Engineer: The target is an LEA type 2 family protein from Alteromonadales.

Target sequence: MSVWKSLVMVCVLVLSGCTNIQNLRDLDVSLVKIESIPSSGLSPRFNVHLLVSNPNAQDLDIEGLSLQLNVADKKVLSGVSNQLPTLKAYSETPIEVQANVNLFYIFKVLTSLNQQSGEGIKYQLKTTIDPQGFIPLNVTKEGILDEEILQGLSTMAN

Starting minibinder: SRMLRILLRALEAFDETLEAMRDAGAPDEDDEDDENRFSPAELEAMLAISEEVRAEIRERLRREES

Co-folded model of the target and the binder:
Amino acid sequence: MSVWKSLVMVCVLVLSGCTNIQNLRDLDVSLVKIESIPSSGLSPRFNVHLLVSNPNAQDLDIEGLSLQLNVADKKVLSGVSNQLPTLKAYSETPIEVQANVNLFYIFKVLTSLNQQSGEGIKYQLKTTIDPQGFIPLNVTKEGILDEEILQGLSTMAN
Amino acid sequence: SRMLRILLRALEAFDETLEAMRDAGAPDEDDEDDENRFSPAELEAMLAISEEVRAEIRERLRREES
Repeated sequence: MSVWKSLVMVCVLVLSGCTNIQNLRDLDVSLVKIESIPSSGLSPRFNVHLLVSNPNAQDLDIEGLSLQLNVADKKVLSGVSNQLPTLKAYSETPIEVQANVNLFYIFKVLTSLNQQSGEGIKYQLKTTIDPQGFIPLNVTKEGILDEEILQGLSTMAN
Repeated sequence: SRMLRILLRALEAFDETLEAMRDAGAPDEDDEDDENRFSPAELEAMLAISEEVRAEIRERLRREES
């Protein structure tokens, strides 16, 4: 409901191709792995490896991507990126996003897993993808923590 | 028991990070947006809880071997 976007639209008309507000089919975002980034400091950083499936006929140039990983309803990491490859039509594209972590929530998850042995721990990956010329897409992927993801989350940058 | 071993190693690695934060002292007050800022008392409490959980995991692993 913002009118101030009209100023941007005037400038973009000269530089952009066709603007298409029509239905993009939702992208599929899969969490592949999480790796710690070597660091000399005490501020741990992680590299989140995603695989993004574009089921649309259009190549998508992405202006920005943000992600948030929730485990046991706690946001354990989040990240943003604006240096992303083109998502080719009808293709899967690997993407890496650097993320900040919430050490307290990681601690809570790690110390609570001792009492859960049956069904596994649920995660929720929320991704916002901003393709040039389209409205932003919000994609949510849910799954169960496997050993590889848990191991990645537990490795600290040291 | 594979999951328990991974969890134990994860807690040990996490403890090393908490110990490093404790030994480094208070962060610069100009960086107030650090979500990972803990007081010395909070760090000691977290380490104590981790020790209790690690001890329980080790005991469960011993039981599974018998």

Analyst: All structures and outcomes here come from computation, and none is measured by experiment.

Engineer: What does L7N do in the binder's first helix?

Analyst: It is predicted to boost binding. The leucine lies against target L110, L113 and N114, while the asparagine keeps only L113, and binder V53 also loses target N114. These losses don't explain the gain. The variant becomes the template, the design that mutations are made on and compared with.

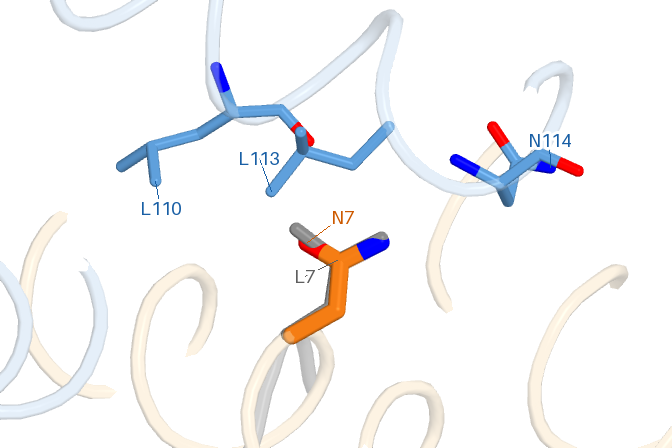
L7N beside target L110, L113 and N114, with the old side chain gray, the new one orange and target residues blue. Only one of the repeated predictions is pictured each time, with dashes for its possible hydrogen bonds; the discussion ignores those that don't recur across predictions.

Engineer: What about E16F in that helix, with N36F in the loop?

Analyst: The pair comes out far behind in the prediction. Binder E16 has no steady partner, and F16 reaches target A157. Binder N36 hydrogen-bonds to the backbone of target V101 and L103. F36 touches both, plus target S43 and P44, but its ring cannot make those bonds. Their loss is a plausible cause, though neither mutation is isolated.

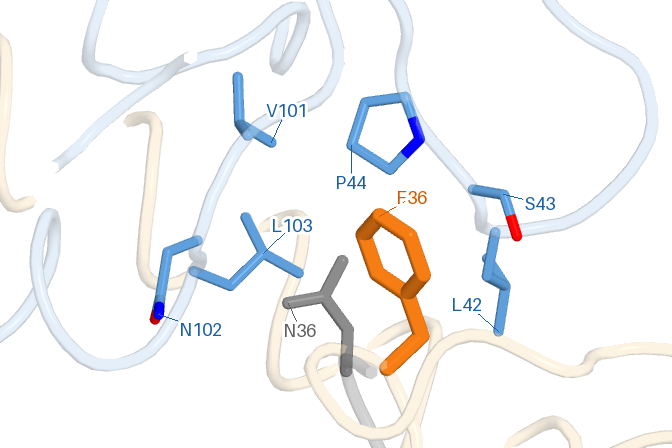
N36F among target S43, P44, V101 and L103.

Engineer: And if N36F is paired with L11E?

Analyst: That is predicted to diminish binding greatly, and the binder cannot be placed reliably. In the template, L11 on the first helix rests against target L110. A charge at that greasy contact, added to the loss of the loop's hydrogen bonds, could account for it.

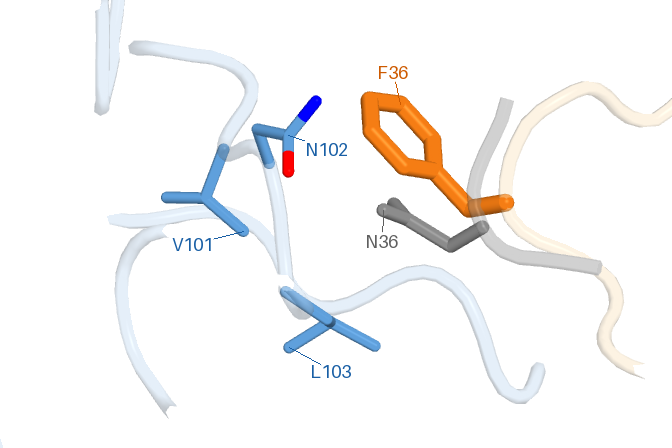
N36F laid onto the earlier design's pose, near target V101, N102 and L103.

Engineer: How does L11F fare alone?

Analyst: It falls far behind in the prediction, again with no dependable placement. Phenylalanine is still hydrophobic, so the trouble is probably size or shape: a rigid ring may not fit where leucine meets target L110.

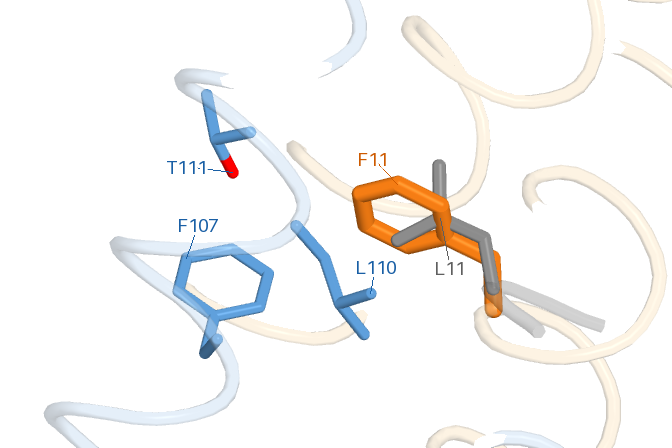
L11F next to target F107, L110 and T111.

Engineer: Take A10K and A24G in the first helix, with E56L in the second.

Analyst: Predicted binding is greatly diminished, and the binder's position is uncertain. In the template, A10 sits against target L110 and S154, A24 grazes target L42, and E56 hydrogen-bonds to target N114. A long, charged lysine may not fit the alanine's space, and glycine can weaken a helix, but the effects can't be separated here.

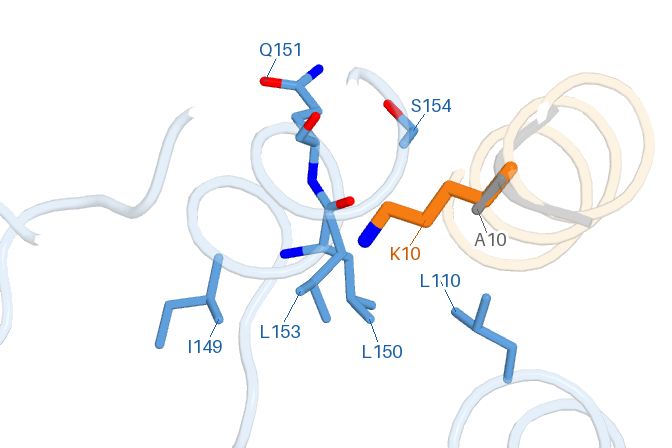
A10K laid onto the earlier design's pose, among target L110, L150, L153 and S154.

Engineer: What happens with R2P, D33S and M46G?

Analyst: This variant lands far behind in the prediction, with no trustworthy arrangement of the complex. It removes the side chains behind binder R2's salt bridge to target E147, loop residue D33's faint contact with target S43, and M46's contact from the second helix to target F107. Proline and glycine may also unsettle the helices. The template still carries only L7N.

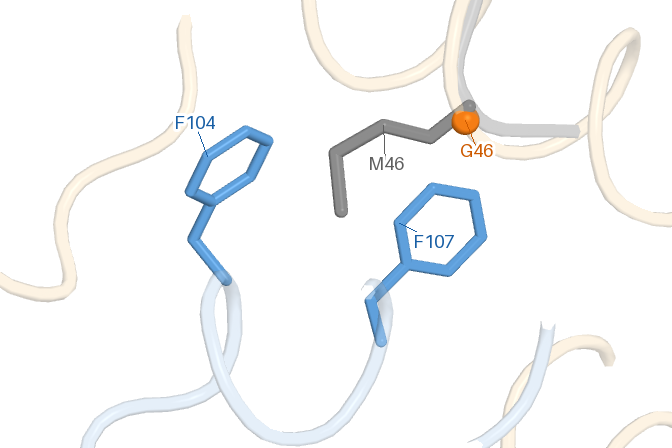
M46G laid onto the earlier design's pose, by target F104 and F107.

Engineer: And R37Y, in the binder's loop?

Analyst: It comes out ahead in the prediction and joins the template. Neither arginine nor tyrosine holds a steady contact with the target. Elsewhere, binder L18 gains target F107, binder D31 meets target L42, and binder D34 hydrogen-bonds to target S43. The benefit may be indirect, through the way the loop sits.

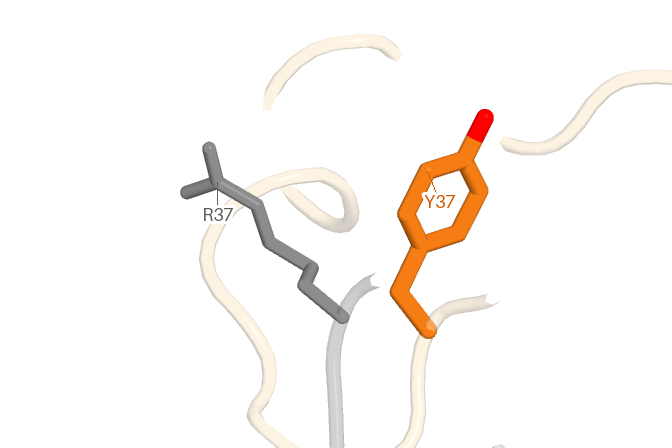
R37Y, with no target residue near enough to draw.

Engineer: What does M21D do in the first helix?

Analyst: It is predicted to diminish binding sharply. The methionine leans on target L103, whereas the aspartate lies against target L42. The helix's start gains contacts with target E147 and L150, but binder R9 loses a salt bridge to E147, binder F14 a backbone hydrogen bond to target S154, and binder T17 its contact with target M156. A carboxylate among leucines is probably costly, since it gives up water without gaining a partner.

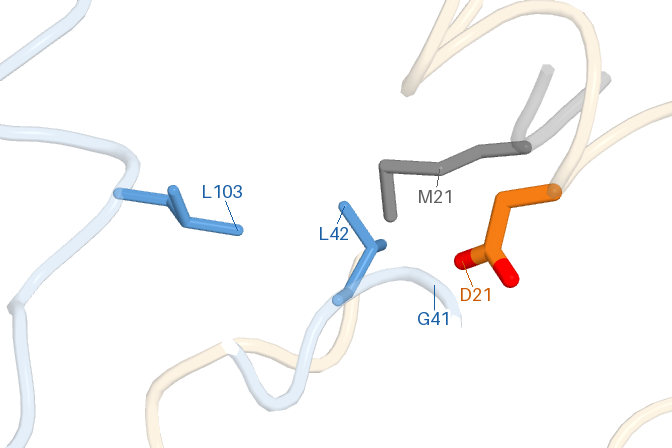
M21D near target G41, L42 and L103.

Engineer: How about I49D in the second helix?

Analyst: That comes out behind in the prediction. Both side chains touch target F107, but an aromatic ring likely suits isoleucine better than a negative charge. Binder L18 also loses F107, and gains elsewhere, such as binder M46 on target F104, apparently don't compensate.

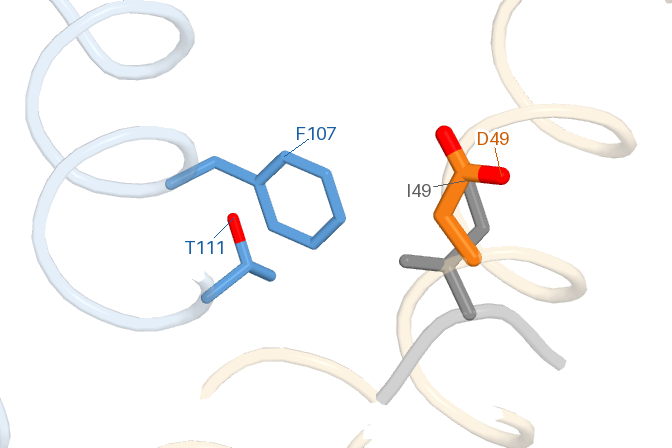
I49D beside target F107 and T111.

Engineer: What follows from F38V in the loop?

Analyst: Binding is predicted to diminish greatly. Binder F38 spans target L103 and F104, while the shorter valine reaches only L103. Binder N36 also loses its hydrogen bond to the L103 backbone, which suggests that the ring both covers a hydrophobic patch and steadies the loop.

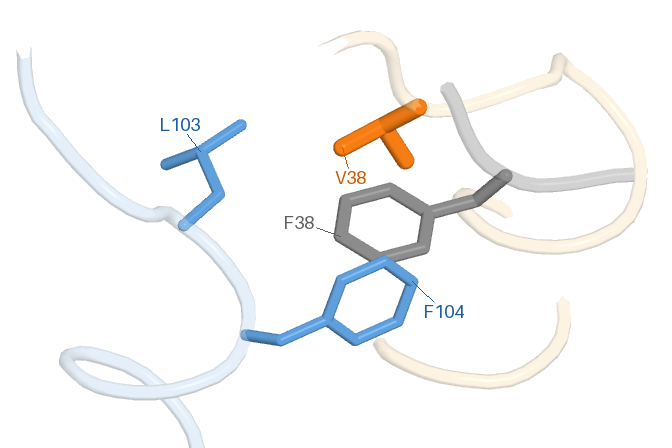
F38V with target L103 and F104.

Engineer: Suppose F14M and T17I go into the first helix together.

Analyst: They are predicted to boost binding, and both enter the template. M14 keeps the ring's contacts with target L103, I106, F107 and L110, and trades target S154, backbone hydrogen bond included, for M156. I17 keeps target M156 and adds P44 and A157. Binder M3 gains target E147 and L150, while some contacts go, including binder R9's salt bridge. Flexible methionine and nonpolar isoleucine may fit this hydrophobic surface better, but neither can be credited alone.

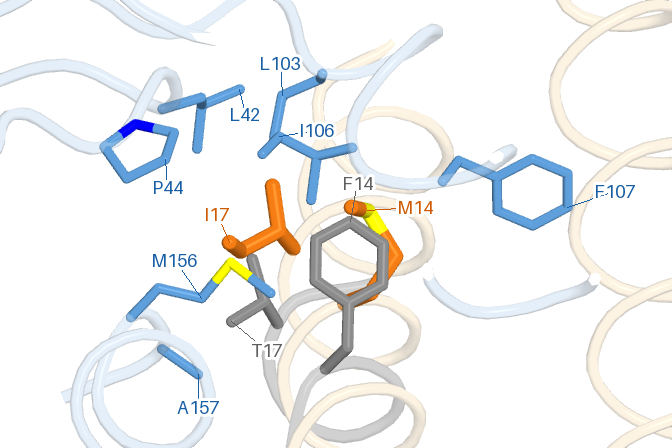
F14M and T17I among target P44, L103, I106, F107, M156 and A157.

Engineer: What about R2K, F38V and I57N?

Analyst: The prediction puts them far behind. Binder K2 still touches target E147 but lacks the arginine's salt bridge, and V38 has no steady hold on the target. On the second helix, N57 hydrogen-bonds to target N114, where isoleucine simply rested. F38V is a likely contributor, given its effect alone.

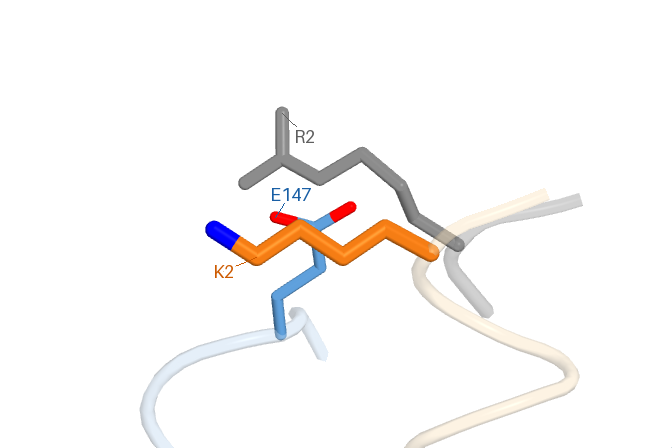
R2K beside target E147.

Engineer: And E56L by itself?

Analyst: Predicted binding is essentially unchanged, so the template keeps E56. Here the glutamate only brushes target Q115, and the leucine only brushes target N114. This seems a tolerant edge position, which points to A10K or A24G as the problem in the earlier combination.

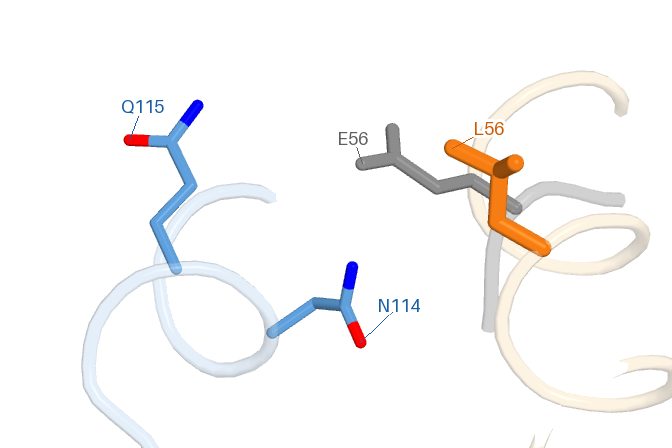
E56L near target N114 and Q115.

Engineer: How do I6L, R9Q and M21Q fare, all in the first helix?

Analyst: They come out ahead in the prediction and are carried forward. Binder L6 meets target E147, L150 and Q151, just as isoleucine does. Position 9 skims target S154 either way, Q21 has a lighter contact with target L42 than methionine, and binder M14 loses target L110. The contacts don't explain the gain. Still, position 21 accepts a neutral polar residue here, so aspartate's problem may be its charge or shorter reach.

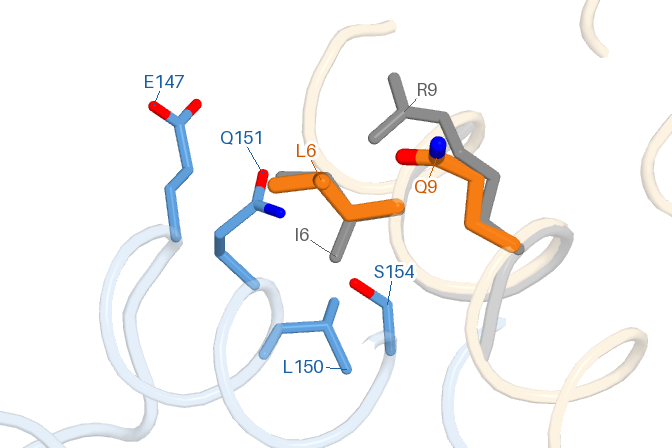
I6L and R9Q along target E147, L150, Q151 and S154.

Engineer: What does A20V do in the same helix?

Analyst: It draws about level in the prediction and isn't kept. The alanine has no steady partner and the valine only just reaches target L42, probably too little contact to matter.

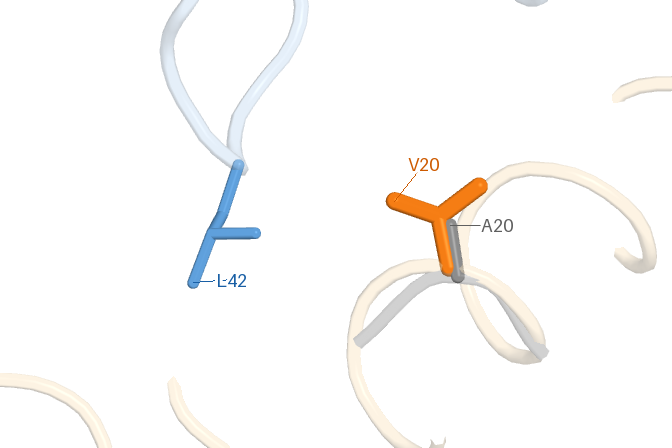
A20V near target L42.

Engineer: What about L11I with N36F?

Analyst: The pair is predicted to diminish binding. Binder I11 keeps the contact with target L110. F36 merely grazes target S43 and V101, giving up the asparagine's hydrogen bonds to S43 and to the backbone of target V101 and L103. Every variant with N36F trails its template, which suggests those bonds matter, although that mutation never appears alone.

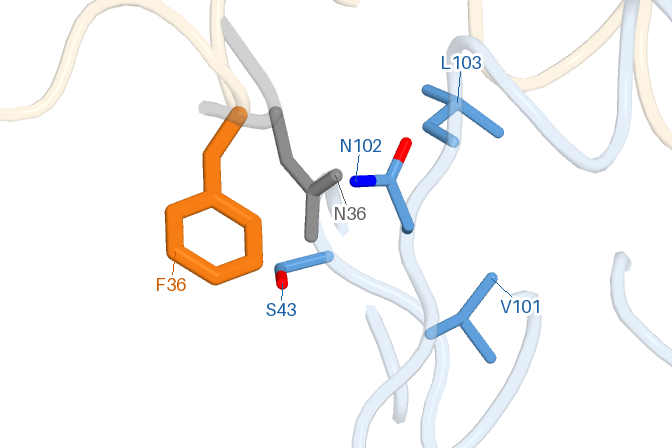
N36F by target S43, V101, N102 and L103.

Engineer: And A10H, in the first helix?

Analyst: It comes out far behind in the prediction. Binder A10 nestles among target L110, L153 and S154. Histidine keeps those, adds target L150, and hydrogen-bonds to the backbone of L150 and S154. However, binder L6 loses target L150 and Q151, and binder M3 loses target D146. The larger side chain probably wedges the helix's start away, which would fit the A10K variant too.

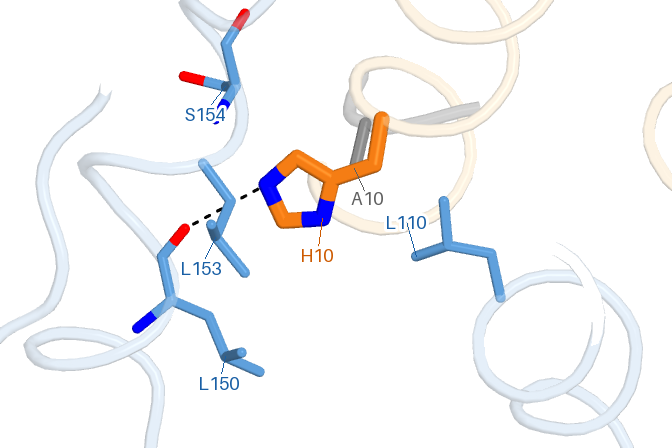
A10H among target L110, L150, L153 and S154.

Engineer: What if N7L and M14F restore those starting residues?

Analyst: Predicted binding diminishes, so the template stays. Binder L7 touches target L110, L113 and N114, and F14 adds L110 to the methionine's partners. But in this template N7 hydrogen-bonds to the backbone of target L110, which a leucine side chain cannot do, and the variant also loses binder A13's contact with target M156. The lost bond may matter, in line with L7N alone, though M14F's share is unknown.

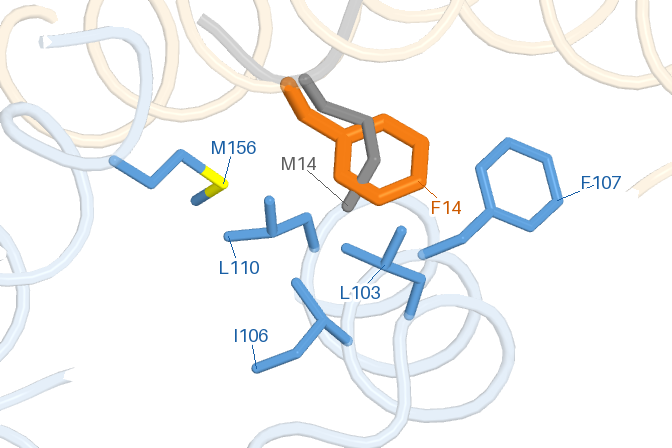
M14F amid target L103, I106, F107, L110 and M156.

Engineer: Which design is best overall?

Analyst: The one carrying I6L, L7N, R9Q, F14M, T17I, M21Q and R37Y. It comes out far ahead of the start in the prediction, with a confidently modelled interface.

Final sequence: SRMLRLNLQALEAMDEILEAQRDAGAPDEDDEDDENYFSPAELEAMLAISEEVRAEIRERLRREES

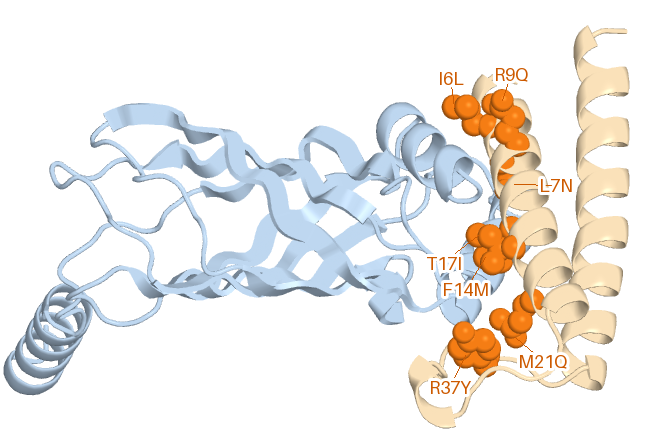
The whole final complex, with the target pale blue, the binder pale orange and side chains that differ from the start as orange spheres.

Engineer: What does this target want from a binder?

Analyst: The predictions favor a closely fitted, largely hydrophobic first helix. That means a small alanine at binder position 10 against target L110, L153 and S154, and leucine at 11 against L110. Methionine at 14 and isoleucine at 17, favored as a pair, cover target P44, L103, I106, F107, M156 and A157. Binder M3 and L6 lie along target E147 and L150. In the loop, a large aromatic at 38 spans target L103 and F104, and on the second helix, nonpolar M46 and I49 cover target F107.

The favored design also has polar anchors: asparagine at 7 bonding to the backbone of target L110, asparagine at 36 to target S43 and the backbone of V101 and L103, and arginine at 2 pairing with target E147. Binder E56, I57 and R60 meet target N114, though 56 tolerates leucine. Tyrosine at 37 appears to help indirectly.

The predictions argue against extra bulk at binder positions 10 and 11, aspartate at 21 or 49, a smaller side chain at 38 and, less certainly, a ring in place of N36.